# Side-chain replacements in a minibinder against a DUF4348 protein

The target is a DUF4348 domain-containing protein from an unclassified Flavobacterium.

Target sequence: MRYIALVFLVLLTGCKNSKIENAPKDHGFDVFFEKFASDSVFQKKHFDFPVIAYYSDVDLPFDLKEKSIDEDSYFYTDFTKDKSIYDVSVERKKDSVIYTRRLRDTYHLPLIYKFAYKNKRWMFVEFSDLTD

Starting binder sequence: MSLVELFLAFLRVQAELRREEIEKITVEDVNSDEFLRAKGREYITEFLEEVGEPFSEDKFEVLIQLFKVKLQLAVIK

All structures, and the effect of every replacement, are inferred from computer predictions rather than measured.

## Trial 1: V69S

Applied to the starting binder, V69S is predicted to be detrimental to binding. V69, in binder helix 4, rests against target L111 and F127. Serine trades this packing for a hydrogen bond to target D129, apparently poor compensation for the lost nonpolar contact. The starting design remains the parent sequence.

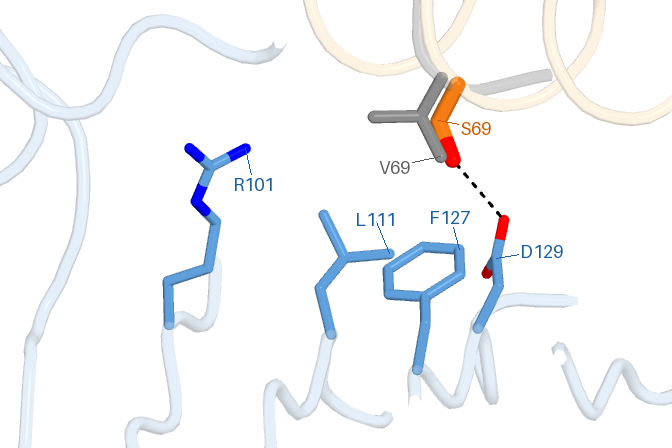
V69S, with the old side chain in gray, the new one in orange, and target R101, L111, F127 and D129 in blue. Here and below, any dashes link polar atoms that lie close in one sampled model; the text follows the consensus of the predictions, so the two can differ.

## Trial 2: N31E

N31E yields a much looser predicted binder and is discarded. N31, in helix 2, hydrogen-bonds to the backbone of target Y74 and Y76 and touches F75. Glutamate loses the Y74 bond, and binder I76 parts from target I69. A carboxylate cannot donate a hydrogen bond as an amide can, which may explain the loss.

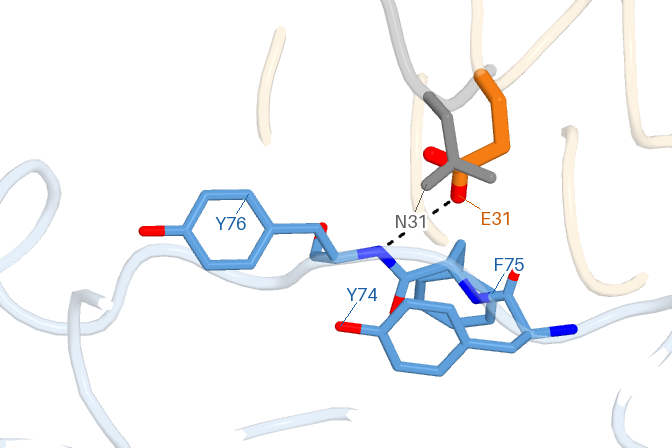
N31E beside target Y74, F75 and Y76.

## Trial 3: E5A

Predicted engagement of the target by the E5A variant persists essentially unchanged. E5, in helix 1, only grazes target T106 and H108, so there is probably little to lose. Alanine makes no lasting contact, while binder L8 reaches target D132. The parent sequence keeps E5.

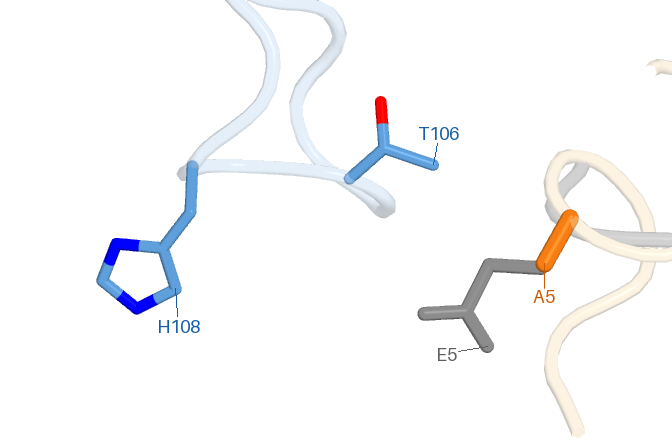
E5A near target T106 and H108.

## Trial 4: I76D

The expected effect of I76D on affinity is strongly detrimental. I76, in the binder's terminal loop, nestles among target K67, I69, S73 and F75, and its backbone hydrogen-bonds to K67. The variant cannot be placed reliably on the target, so its contacts are unknown. Burying a carboxylate in this partly hydrophobic niche is plausibly costly, and I76 stays.

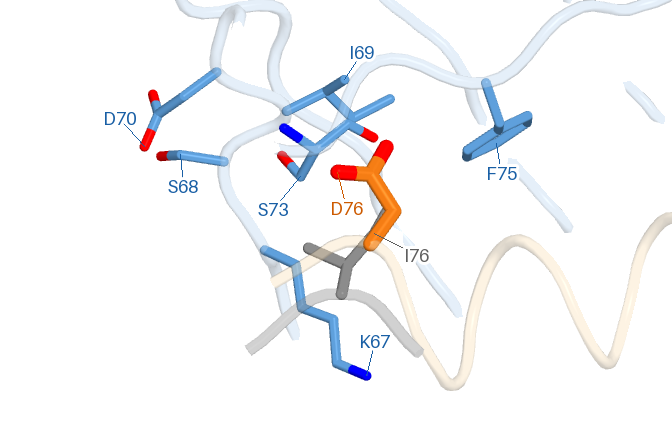
I76D laid onto the parent's pose, with target K67, S68, I69, D70, S73 and F75.

## Trial 5: L66M

Against the target, L66M makes for a better predicted binder and enters the parent sequence. In helix 4, methionine preserves leucine's contact with target L103 and adds T131, perhaps through its longer, flexible chain. Binder Q65 also gains hydrogen bonds to target D82 and Y86.

These gains seem to outweigh the costs. Binder E61 approaches the like-charged target D82, binder Q72 loses its bond to the target Y76 backbone, and binder I76 leaves target S73.

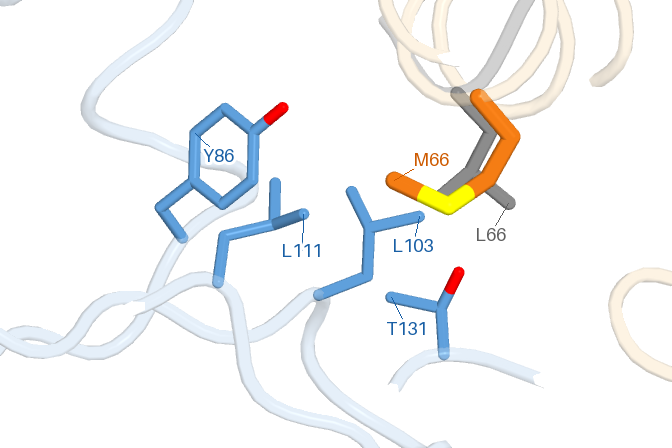
L66M among target Y86, L103, L111 and T131.

## Trial 6: Q65K

Applied to the new parent sequence, Q65K is predicted to be highly detrimental and is dropped. Q65, in helix 4, lies against target D82, I85, Y86 and L103, hydrogen-bonding to D82 and Y86. Lysine retains only the I85 contact and forms no salt bridge with D82. The site appears to reward broad contact more than complementary charge.

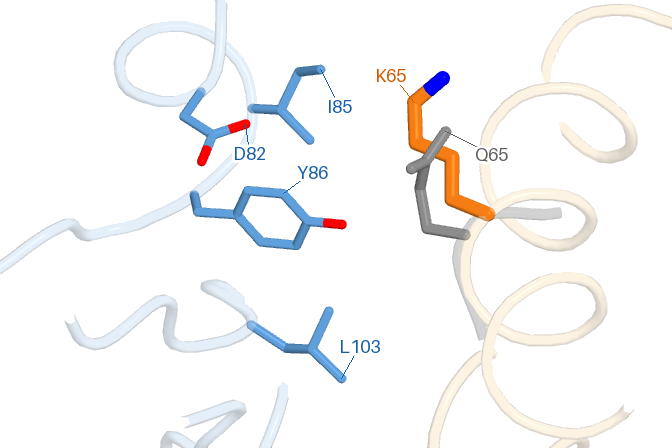
Q65K with target D82, I85, Y86 and L103.

## Trial 7: N31R

N31R yields a binder predicted to be about equivalent to the parent sequence, and is not adopted here. Arginine bonds to the backbone of target D72 and Y74, where asparagine uses Y74 and Y76. Binder I76 regains target S73, but binder Q65 loses its hydrogen bonds to target D82 and Y86, so gains and losses may cancel.

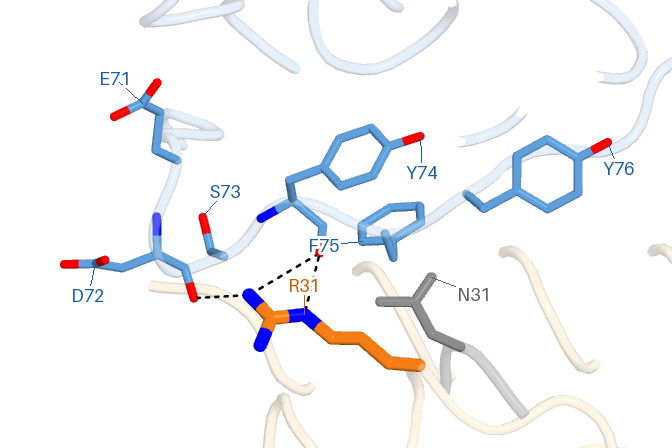
N31R alongside target E71 through Y76.

## Trial 8: Q65F

Modelled engagement of the target intensifies with Q65F, which is carried forward. Phenylalanine gives up glutamine's hydrogen bonds but still covers target D82, I85, Y86 and L103, and extends to R101 and L111. A flat aromatic ring seems to serve this largely nonpolar patch better than an amide does. Elsewhere, binder V4 gains target D105 and binder V69 loses target D129.

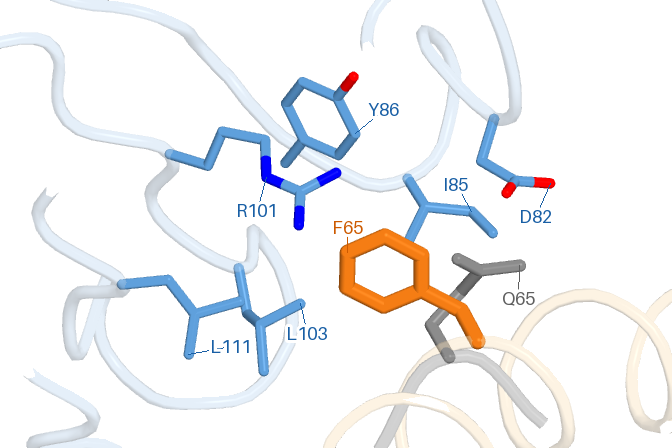
Q65F amid target D82, I85, Y86, R101, L103 and L111.

## Trial 9: N31K

No appreciable effect on affinity is expected from N31K, and the parent sequence stands. Lysine merely brushes target D72 and Y74, abandoning asparagine's backbone bonds and its contact with target F75. The contacts do not explain why this costs so little.

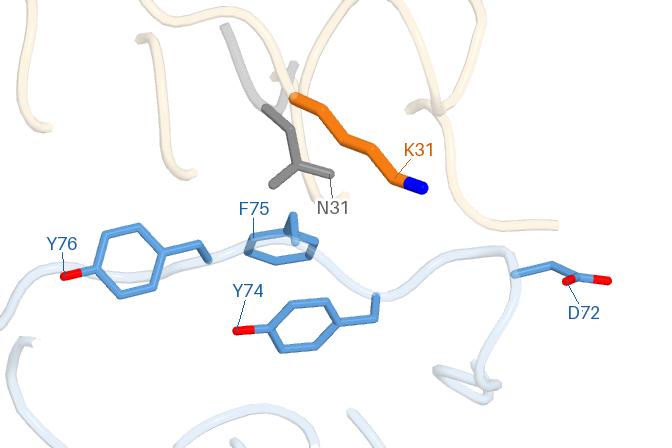
N31K near target D72, Y74, F75 and Y76.

## Trial 10: V27Y

Against the target, V27Y makes for a worse predicted binder. V27, in helix 2, touches target S73, whereas tyrosine spreads over D72, S73 and Y74. The wider contact does not help, possibly because a bulky ring fits this polar loop poorly. Valine is retained.

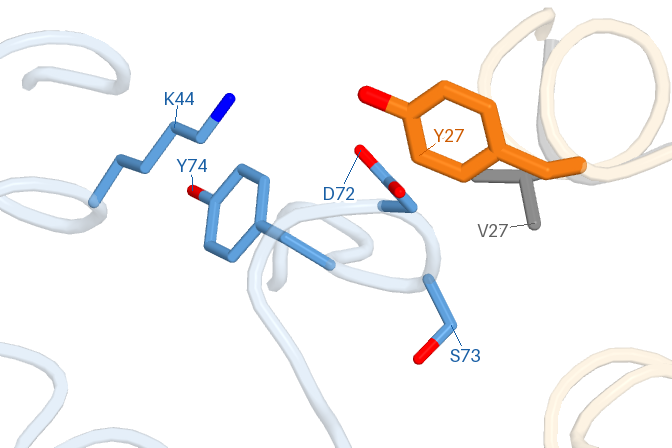
V27Y with target K44, D72, S73 and Y74.

## Trial 11: F65W

Applied to the parent sequence, F65W is predicted to weaken binding, so F65 stays. Tryptophan meets the same target residues as phenylalanine, while binder V4 exchanges target D105 for L103. The larger ring reaches nothing new and may nudge the binder out of its preferred seating.

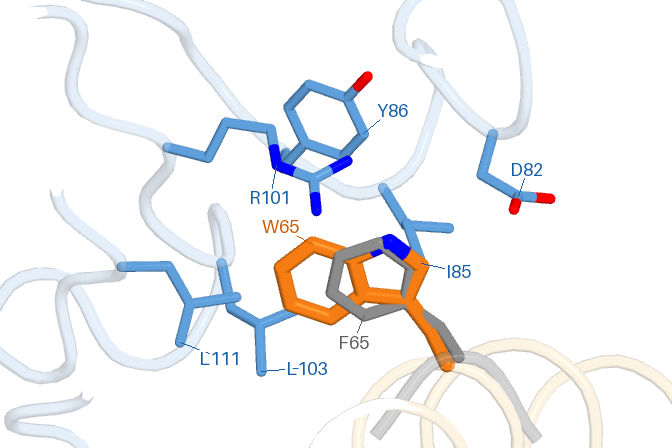
F65W amid target D82, I85, Y86, R101, L103 and L111.

## Trial 12: L73F

L73F yields a looser binder in the prediction and is set aside. L73, in helix 4, leans on target D129 and makes a backbone hydrogen bond to target K67. Phenylalanine keeps both and adds target A53 and F127. The contacts alone do not explain the decline, though crowding against the target's strands is possible.

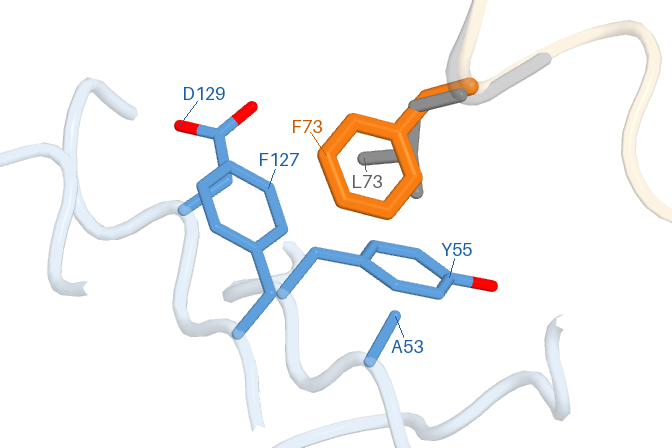
L73F against target A53, Y55, F127 and D129.

## Trial 13: N31R

Computed engagement of the target intensifies when N31R is applied to the parent sequence carrying Q65F/L66M, and the replacement is kept. Arginine again bonds to the backbone of target D72 and Y74, giving up asparagine's contacts with F75 and Y76.

In trial 7, this replacement comes at the cost of binder Q65's hydrogen bonds. F65 has no such bonds to lose, which may be why the same replacement now helps.

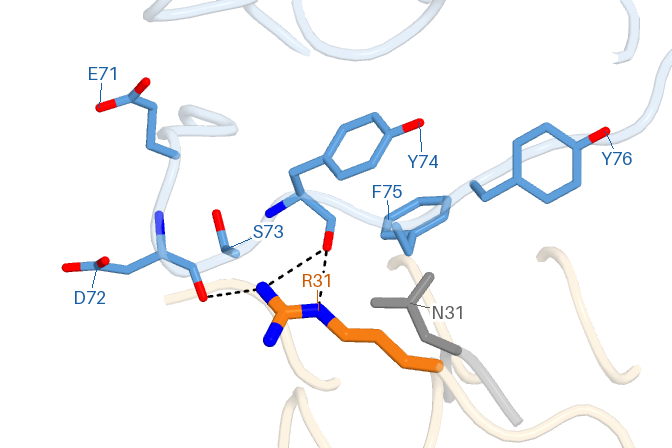
N31R beside target E71 through Y76.

## Trial 14: Q72M

The predicted effect of Q72M on affinity is severely detrimental, and Q72 remains. Both side chains reach from helix 4 to target F75, so the visible differences lie elsewhere. Binder F65 loses target D82 and I85, and binder S2 loses its bond to the target D105 backbone, while binder V4, V62 and K68 gain contacts. This suggests an unfavorable shift across the interface.

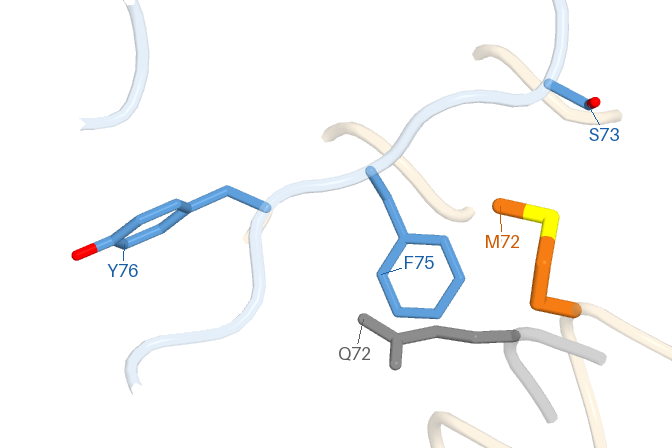
Q72M with target S73, F75 and Y76.

## Trial 15: L8H

Against the target, L8H makes for a far worse predicted binder and is rejected. L8, in helix 1, touches target T131, and histidine adds D132. However, binder S2 loses its bond to target D105, and binder E5 separates from target T106. The more polar ring may unsettle the way helix 1 lies on the target.

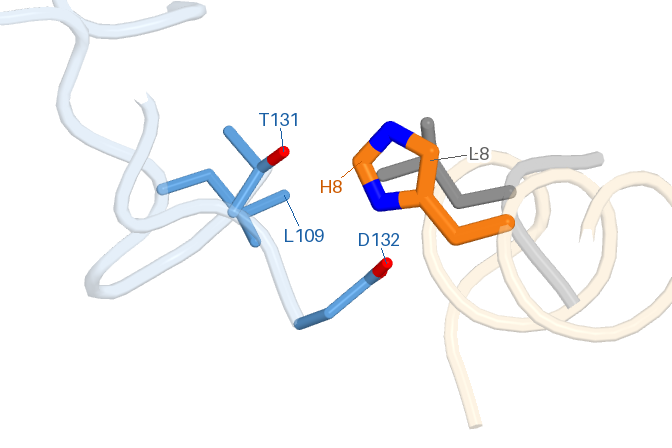
L8H near target L109, T131 and D132.

## Trial 16: Q72R

Applied to the parent sequence, Q72R is predicted to be very detrimental and is not kept. Glutamine rests on target F75, but the arginine variant has no dependable bound arrangement to inspect. Since methionine also fares badly, the site may need glutamine's particular size and neutral polarity.

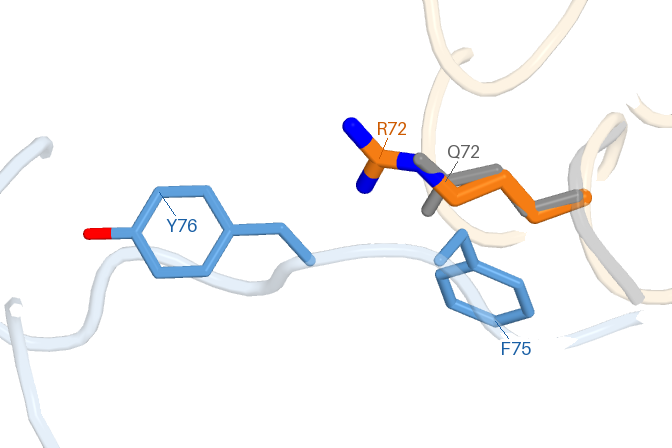
Q72R laid onto the parent's pose, with target F75 and Y76.

## Trial 17: L73F

L73F, applied to the parent sequence that now includes R31, again yields a looser predicted binder. Phenylalanine keeps the backbone bond to target K67 but exchanges leucine's contacts with target Y55 and D129 for A53. A decline in both backgrounds suggests that leucine's shape fits better, and L73 stays.

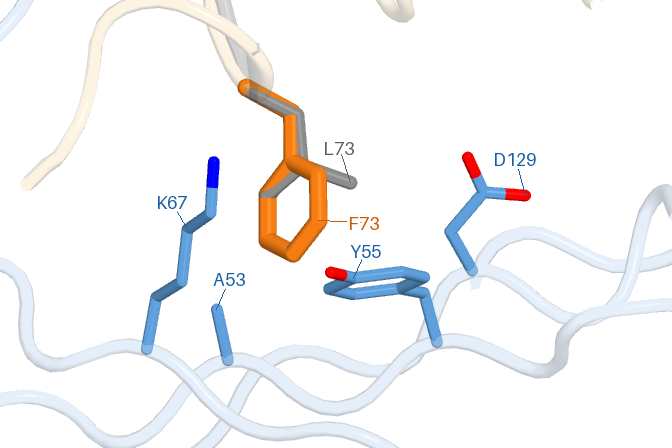
L73F against target A53, Y55, K67 and D129.

## The N31R/Q65F/L66M design

The best design overall carries N31R/Q65F/L66M. It is predicted to bind far better than the starting binder, and its interface is modelled with confidence.

Final binder sequence: MSLVELFLAFLRVQAELRREEIEKITVEDVRSDEFLRAKGREYITEFLEEVGEPFSEDKFEVLIFMFKVKLQLAVIK

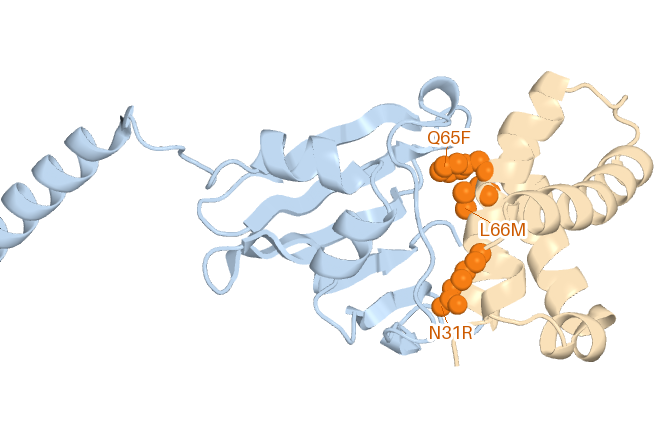
The whole final complex, with the target in pale blue, the binder in pale orange and the N31R/Q65F/L66M side chains as orange spheres.

## What the target wants from a binder

The predictions favor an interface built on binder helix 4, with nonpolar side chains of well-matched size. Phenylalanine at 65 covers the patch around target Y86, L103 and L111, and methionine at 66 spans target L103 and T131. Valine at 69 and leucine at 73 continue the packing, while glutamine at 72 and isoleucine at 76 meet target F75. Binder K70 and R12, though never varied, form salt bridges with the target's acidic C-terminal stretch.

On the other helices, the predictions favor leucine at 8, compact valine at 27 and, once F65 is present, arginine at 31 to bond with the backbone of the target's loop.

They disfavor acidic residues at binder positions 31 and 76, lysine at 65, serine at 69, histidine at 8, and methionine or arginine at 72. Extra bulk is also best avoided: tyrosine at 27, tryptophan at 65 and phenylalanine at 73 all weaken predicted binding, even where they touch more of the target.